# Tuning a minibinder against a DUF1540 domain protein

The starting design is a 93-residue helical minibinder, and its target is a DUF1540 domain-containing protein from Thiohalomonas denitrificans.

Target: MEKCIETSDVARCSVPECVYNRSARCYAGAITVGSGDLPECDTFHTANDRVPPRPHTAGVGACKSNECRYNDDYECTAERVYIGWVDDFHFIGCLTYAQTAR

Starting binder: MSKYEREAKKAIKKLEKLLKKMVKLGVKEQKGPLSEKEEKRFQKLMTEFGRTAFKFRKDKKVRKLHKKMNLMLKLAIHPEFKNVPIEEAVLNN

This is the structural model for those sequences.
């Protein structure tokens, strides 16, 4: 039933300190977005380990940020998702986030 | 002037040059997909920008340039902004 083309792609990430980041791409299996009220990348991780994780770039597995215009039943409908530092380096999160006008 | 402030001034100049290069790629991406070579170049520029901006993130101008980089990415990739002039919005604001 569900097809791979419905999974949003993490097209770029500007946080090279993350263990999953290689050349501005995310190589986690998937990321989750949302922590409390912030569209934070919940998968971000730093470590001393140097082992690259995966052969595929990540999709967005789930997104708790239900006030985002691209959120549909806690899944992201944006085709391409960008991750980076948000709000003057306050948190690492979804730069694609856009709140609905209501 | 402290060592941090001297290095931050150098970083600001570097970030400005990187941003201009990324803006050119962003404008091209607004019009259609980048080639593999262009995407690799964009990725290298983003990585260098990200490291430099994070290292000097306490500097107000560095934070401002980082906001401009984030704006450029938004304008380049979302179809609803394909007619927004990235150079003007990002470099001339």
């Amino acid at each position: 039933m569900e097809k791979c083309i419905e999974t949003s792609d993490v097209a770029r990430c500007s946080v090279p300190e993350c263990v999953y980041n290689r050349s501005a791409r995310c190589y986690a299996g998937a990321i989750t977005v949302g922590s409390g009220d912030l569209p934070e990348c919940d998968t971000f991780h730093t470590a001393n380990d140097r082992v690259p994780p995966r052969p595929h770039t990540a999709g967005v597995g789930a997104c708790k940020s239900n006030e985002c215009r691209y959120n549909d039943d806690y899944e992201c409908t944006a085709e391409r998702v960008y991750i980076g530092w948000v709000d003057d380096f306050h948190f690492i999160g979804c730069l694609t986030y856009a709140q609905t006008a209501r | 002037m402290s060592k941090y402030e001297r290095e931050a001034k150098k970083a600001i100049k570097k970030l400005e040059k990187l941003l201009k290069k990324m803006v050119k790629l962003g404008v091209k991406e607004q019009k259609g997909p980048l080639s593999e070579k262009e995407e690799k170049r964009f990725q290298k520029l983003m990585t260098e920008f990200g490291r430099t901006a994070f290292k000097f993130r306490k500097d107000k101008k560095v934070r401002k340039l980082h906001k401009k980089m984030n704006l450029m990415l938004k304008l380049a990739i979302h179809p609803e902004f394909k007619n927004v002039p990235i150079e003007e919005a990002v470099l001339n604001n």

All structures and binding effects described here are computed, not measured.

The binder lays its second and third helices across the target's loops and strands. At one end, its Glu29, Glu39 and Phe42 gather around target Arg12. At the other, its Phe54 and His66 rest against target Trp85 and Phe89. Each variant is built on the current lead, the best design so far, and compared with it.

## Glu39Phe and Ala53Thr

Q: How do Glu39Phe and Ala53Thr look for binding?

A: Poor; predicted binding deteriorates. Binder Glu39 forms a salt bridge with target Arg12, which phenylalanine cannot do, while binder Ala53 only grazes target Phe89. The variant cannot be placed reliably on the target, so the lost charge is just a suspect.

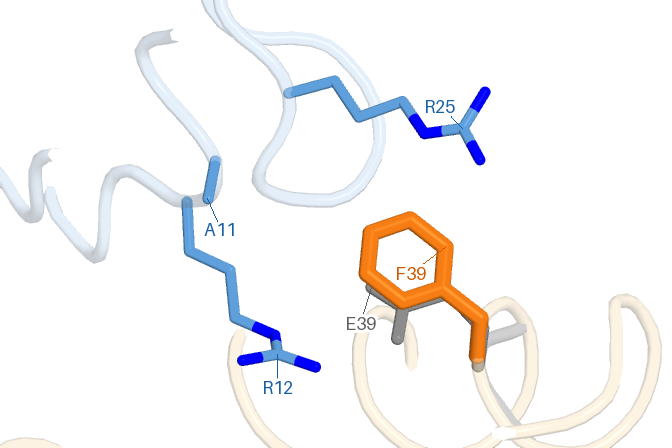
Glu39Phe near target Arg12 and Arg25, with the old side chain gray, the new one orange and target residues blue. Here and below, any dashes link polar atoms that lie close in one sampled model; the text follows the consensus of the predictions, so the two can differ.

## Ile77Met

Q: Is the effect of Ile77Met on affinity enhancing, neutral or detrimental?

A: Enhancing, by prediction. In helix 3, isoleucine touches only target Tyr82, whereas the longer, flexible methionine also reaches target Arg12 and Arg80, which probably explains the gain. Target Tyr70 also trades its contact with binder His78 for a hydrogen bond to binder Glu80. This variant becomes the current lead.

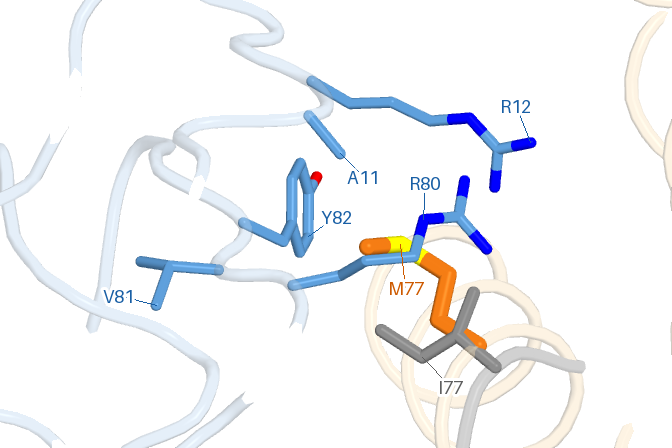
Ile77Met with target Arg12, Arg80 and Tyr82.

## Leu73Trp

Q: Does the Leu73Trp variant hold onto the target as well as before?

A: No, it is predicted to hold on less well. Like leucine, tryptophan lies against target Tyr82, and it adds contact with target Arg12. The contacts don't explain the decline, though the large ring may crowd this spot.

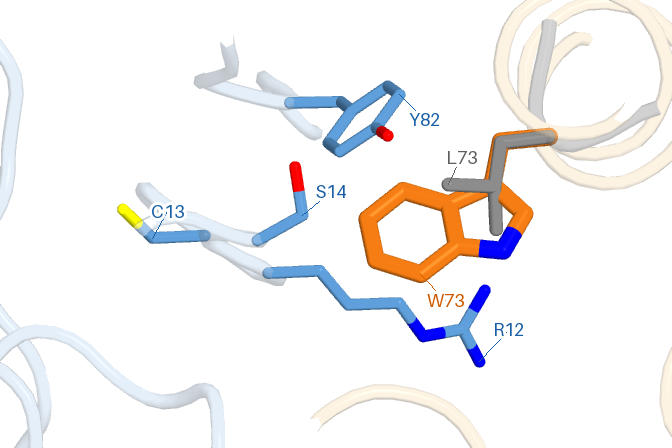
Leu73Trp with target Arg12 and Tyr82.

## Glu29Leu

Q: Would Glu29Leu make the binder better?

A: Probably not; it looks far worse. From helix 1, Glu29 forms salt bridges with both Arg12 and Arg80 of the target. Leucine scarcely reaches either and offers nothing to balance their positive charges.

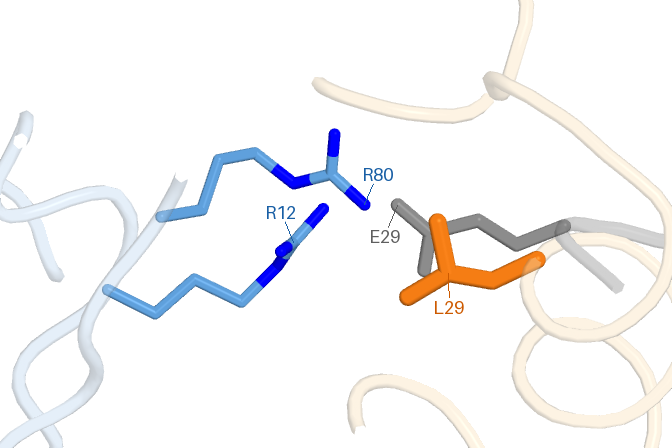
Glu29Leu with target Arg12 and Arg80.

## Glu29Leu and Glu39Asp

Q: Is Glu29Leu with Glu39Asp a gain-of-affinity combination?

A: No, it sharply reduces predicted affinity. Binder Asp39 keeps the salt bridge to target Arg12 and adds one to target Arg25, but binder Leu29 finds no lasting contact. The extra bridge apparently cannot make up for the two that are lost.

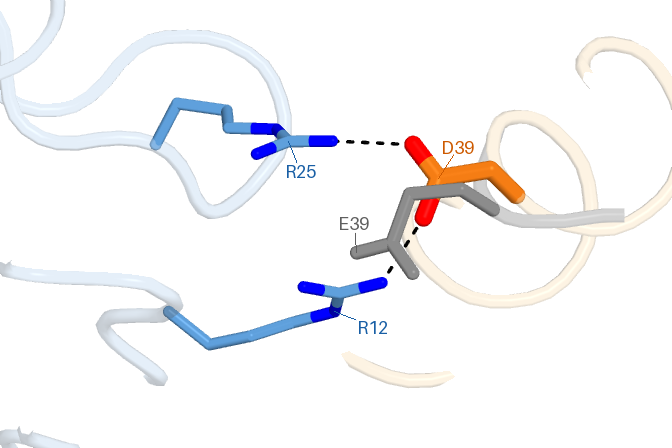
Glu39Asp with target Arg12 and Arg25.

## Arg63Lys

Q: How does Arg63Lys compare with the current lead?

A: It probably matches it. In helix 3, arginine rests against target Asp88 and Phe89, while lysine touches only Asp88. The positive charge survives, and this particular contact with Phe89 seems dispensable. The current lead keeps Arg63.

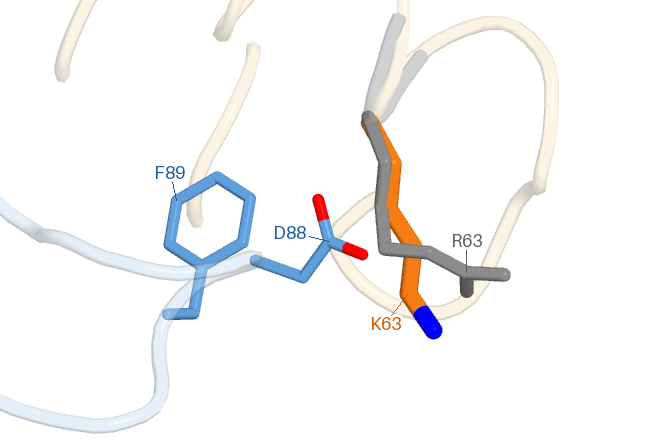
Arg63Lys with target Asp88 and Phe89.

## His66Tyr and Leu73Ile

Q: How do His66Tyr and Leu73Ile look for binding?

A: Promising; predicted binding improves. Binder Tyr66 keeps histidine's packing against target Trp85 and Phe89, and adds hydrogen bonds to target Ser14 and the Trp85 backbone. Binder Ile73 touches target Tyr82, as leucine does. Elsewhere, binder Met46 reaches target Tyr82 and binder Met77 reaches target Val81.

The hydrogen bonds are an appealing explanation, but neither replacement is tested alone. Both join the current lead.

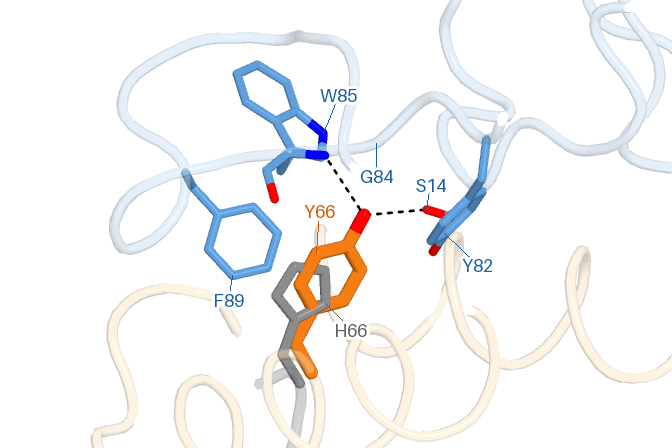
His66Tyr with target Ser14, Trp85 and Phe89.

## Met46Ile

Q: Does Met46Ile enhance affinity, leave it alone or harm it?

A: It enhances predicted affinity. In helix 2, isoleucine retains methionine's contacts with target Arg12, Ser14 and Ala24, but gives up Cys13 and Tyr82. Fewer contacts don't explain a gain; perhaps the stiffer, branched side chain fits more neatly. Ile46 is carried forward.

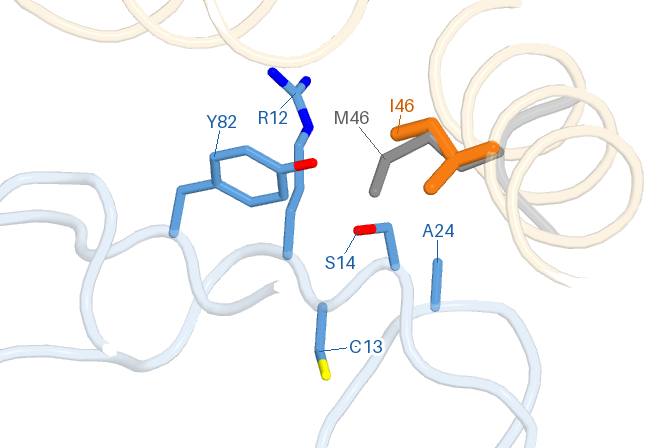
Met46Ile with target Arg12, Cys13, Ser14, Ala24 and Tyr82.

## Thr47Val and Ile73Ala

Q: With Thr47Val and Ile73Ala, does the binder hold on as well as before?

A: No, its predicted grip is weaker. Binder Thr47 hydrogen-bonds to the backbone of target Ala24. Valine has a similar shape but no hydroxyl, and simply packs against target Pro16, Ser23 and Ala24. Binder Ala73 still meets target Tyr82, with a smaller side chain. Either change could be responsible.

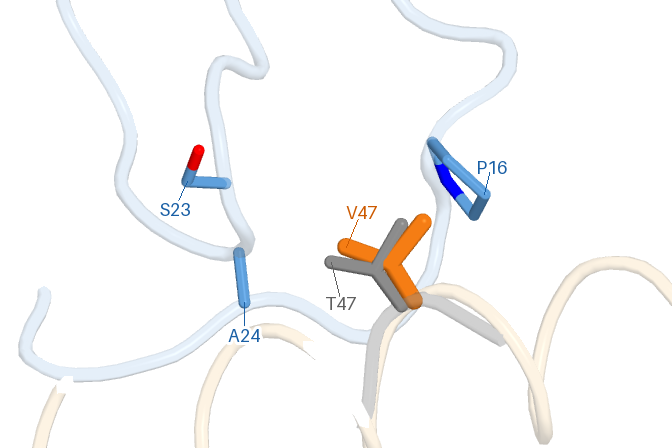
Thr47Val with target Pro16, Ser23 and Ala24.

## Arg63Glu

Q: Would Arg63Glu improve the binder?

A: Probably not; it looks worse. Glutamate still touches target Asp88 and Phe89, but puts a negative charge beside that aspartate, and binder Phe54 loses contact with Phe89. Since lysine is tolerated here, charge repulsion is a likely cause.

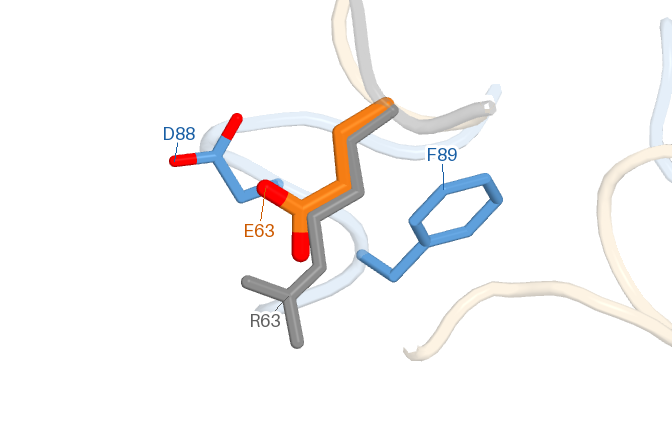
Arg63Glu with target Asp88 and Phe89.

## Lys74Tyr

Q: Is Lys74Tyr a gain-of-affinity replacement?

A: No, it reduces predicted affinity. In helix 3, Lys74 lies against target Leu95 and hydrogen-bonds to its backbone. Tyrosine instead meets target Thr96 and Gln99, and binder Asn70 loses its bond to the target's Trp85 backbone. The new packing seems a poor trade for two hydrogen bonds.

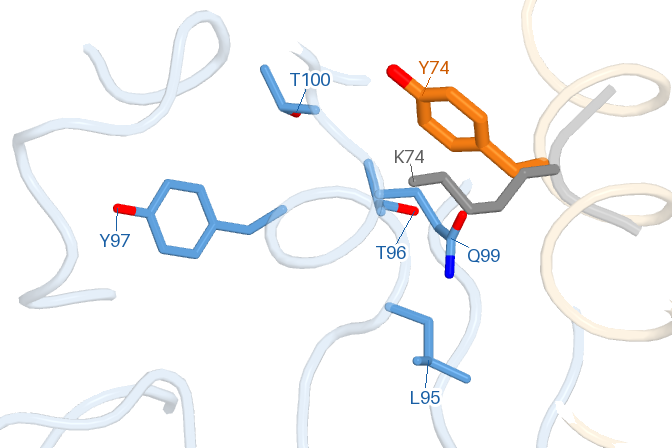
Lys74Tyr with target Leu95, Thr96 and Gln99.

## Phe42Glu

Q: How does Phe42Glu measure up to the current lead?

A: It probably underperforms it by a wide margin. In helix 2, phenylalanine packs against target Arg12. Glutamate forms a salt bridge there instead, but binder Glu39 loses its own, and binder Gln43 leaves target Ala24. With two binder acids already serving Arg12, a third may merely compete, while sacrificing a ring well suited to arginine's flat, charged tip.

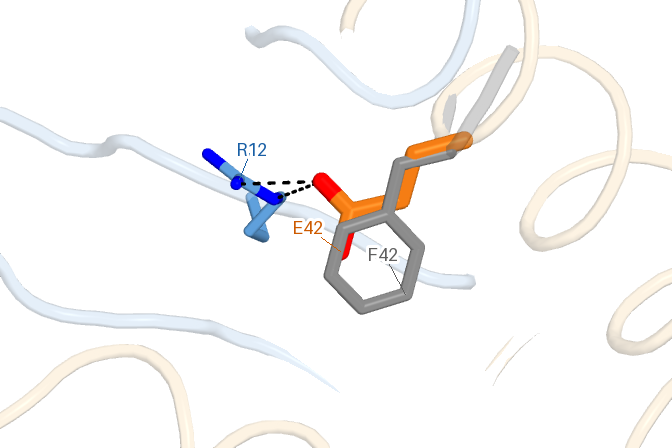
Phe42Glu with target Arg12.

## Gly50Asn and Glu80Arg

Q: How do Gly50Asn and Glu80Arg look for binding?

A: Very poor; predicted binding deteriorates sharply. Binder Gly50 just brushes target Ser14, Pro16 and Glu17. Asparagine hydrogen-bonds to Ser14, but binder Ile46 loses target Arg12 and binder Thr47 loses its bond to target Ala24, hinting that helix 2 is nudged aside.

Meanwhile, the binder's new Arg80 gives up glutamate's hydrogen bond to target Tyr70 and brings a positive charge close to target Arg69. Crowding and repulsion may both contribute.

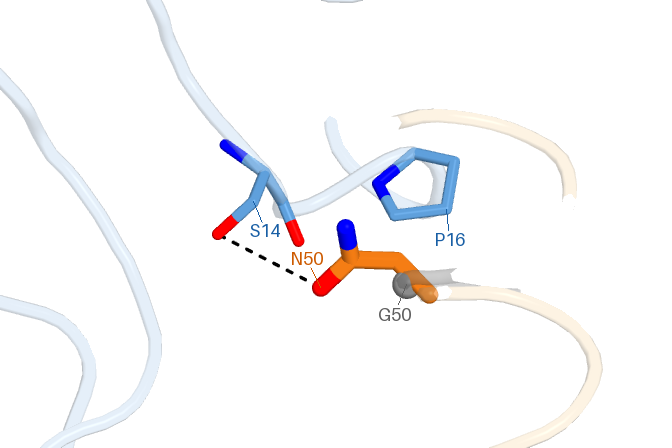
Gly50Asn with target Ser14 and Pro16.

## Phe42Leu and Arg57Leu

Q: Are Phe42Leu and Arg57Leu together enhancing, neutral or detrimental?

A: Detrimental to predicted affinity. Binder Leu42 hardly touches target Arg12, where the ring sits snugly. In the loop after helix 2, Leu57 keeps arginine's contact with target Phe89, yet binder Phe54 loses both Trp85 and Phe89. Binder Tyr66 gains a bond to the target's Ser14 backbone, but packing thins at both ends of the site, and either replacement could matter.

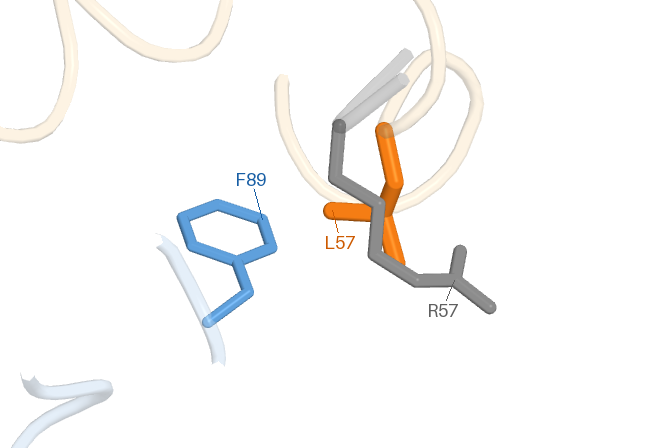
Arg57Leu with target Phe89.

## Phe54Leu

Q: Does the Phe54Leu variant keep its hold on the target?

A: Not as well, according to the prediction. From helix 2, leucine touches the same target residues as phenylalanine: Glu17, Trp85 and Phe89. The contacts alone give no reason, but a broad ring plausibly suits two aromatic partners better.

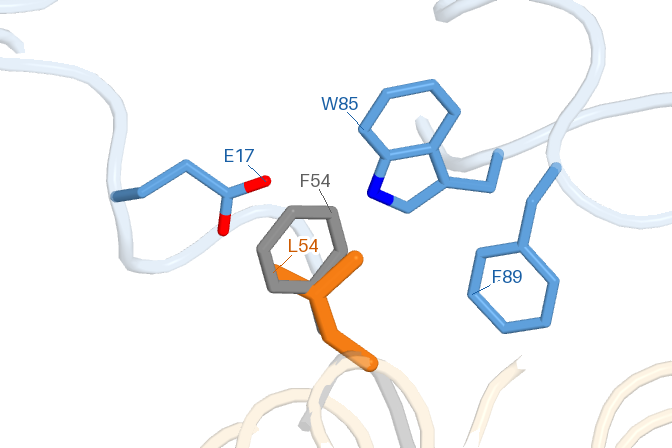
Phe54Leu with target Glu17, Trp85 and Phe89.

## Tyr66Phe and His78Arg

Q: Would Tyr66Phe and His78Arg make the binder better?

A: Probably not; the pair looks worse. Binder Phe66 keeps its packing against target Trp85 and Phe89 but, lacking a hydroxyl, loses the bonds to Ser14 and the Trp85 backbone. Binder Arg78 exchanges histidine's hydrogen bond to target Thr96 for bonds to that residue's backbone and to target Tyr70. The result fits a useful role for the hydroxyl without isolating it.

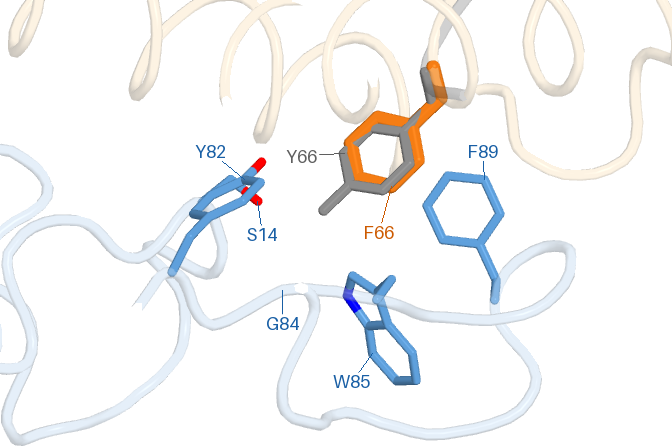
Tyr66Phe with target Ser14, Trp85 and Phe89.

## Glu29Leu with Tyr66, Ile73 and Ile46 in place

Q: Is Glu29Leu a gain-of-affinity replacement in this background?

A: No, predicted affinity again falls steeply. Both salt bridges vanish, and leucine only skims target Arg12. Binder Ile46 also loses Arg12, and binder Gln43 loses target Ala24, suggesting that Glu29 helps hold the surrounding patch together.

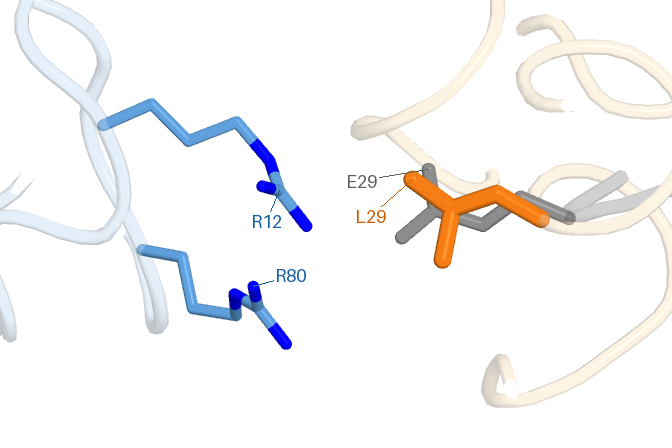
Glu29Leu with target Arg12 and Arg80.

## Glu39Lys and Glu80Asp

Q: How do Glu39Lys and Glu80Asp compare with the current lead?

A: The variant probably falls far short of it. Binder Lys39 abandons the salt bridge to target Arg12 and finds no stable partner. Binder Asp80 keeps the hydrogen bond to target Tyr70 and adds a salt bridge to target Arg69. The charge reversal at position 39 is the likelier cause, though it is not tested separately.

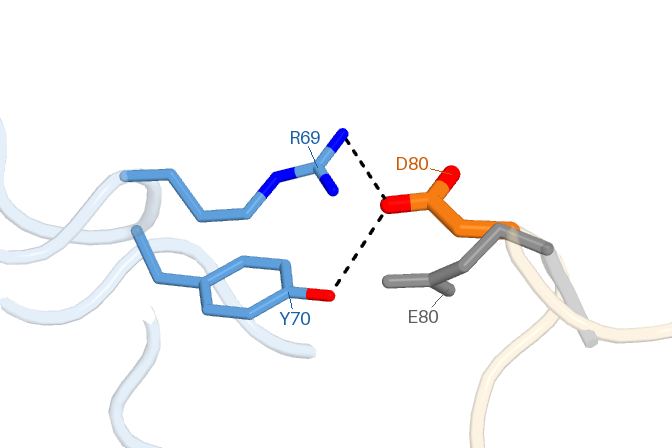
Glu80Asp with target Arg69 and Tyr70.

## Phe42Glu and Arg57Ser

Q: How do Phe42Glu and Arg57Ser look for binding?

A: Very poor; predicted binding drops a long way. Binder Glu42 packs against target Arg12 and forms a salt bridge with it, but again Glu39 loses its bridge and Gln43 loses target Ala24. Binder Ser57 still touches target Phe89. Phe42Glu alone causes a large decline, so this says little about serine.

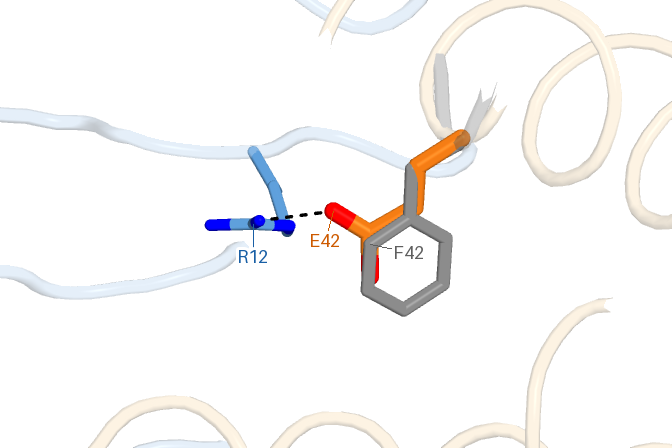
Phe42Glu with target Arg12.

## The resulting design

The best design carries Ile77Met, His66Tyr, Leu73Ile and Met46Ile. It is predicted to bind far better than the starting design, with a confidently modelled interface.

Final binder: MSKYEREAKKAIKKLEKLLKKMVKLGVKEQKGPLSEKEEKRFQKLITEFGRTAFKFRKDKKVRKLYKKMNLMIKLAMHPEFKNVPIEEAVLNN

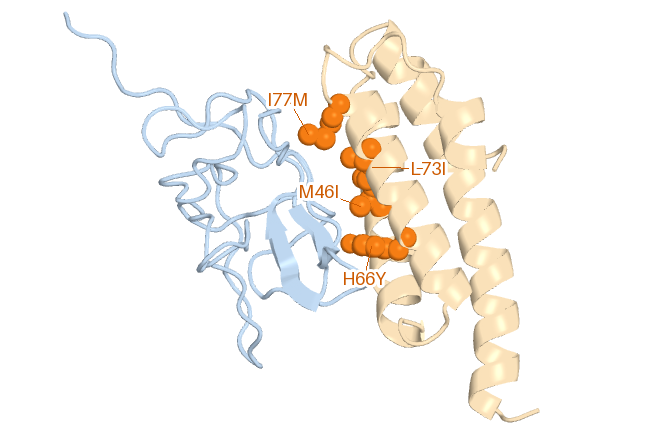
The final complex, with the target pale blue, the binder pale orange and side chains that differ from the start as orange spheres.

## What this target wants

Around target Arg12 and Arg80, the predictions favor acids at binder positions 29 and 39, an aromatic ring at 42, and nonpolar packing from Ile46 and Met77. The case for Glu29 is especially clear, while the evidence at 39 comes from paired replacements.

Beside target Trp85 and Phe89, they favor phenylalanine at binder position 54 and, less directly, tyrosine at 66. Arginine or lysine suits position 63, next to target Asp88, and a medium-sized aliphatic side chain suits 73, against target Tyr82. Binder Thr47, Asn70 and Lys74 hydrogen-bond to the target's backbone and look worth keeping.

The predictions argue against removing the binder's charge at 29, putting an acid at 42 or 63, and using tryptophan at 73 or tyrosine at 74. More tentatively, they disfavor a positive charge at 39 or 80 and a larger residue at 50. On this surface, a new contact is best judged together with the contacts it displaces.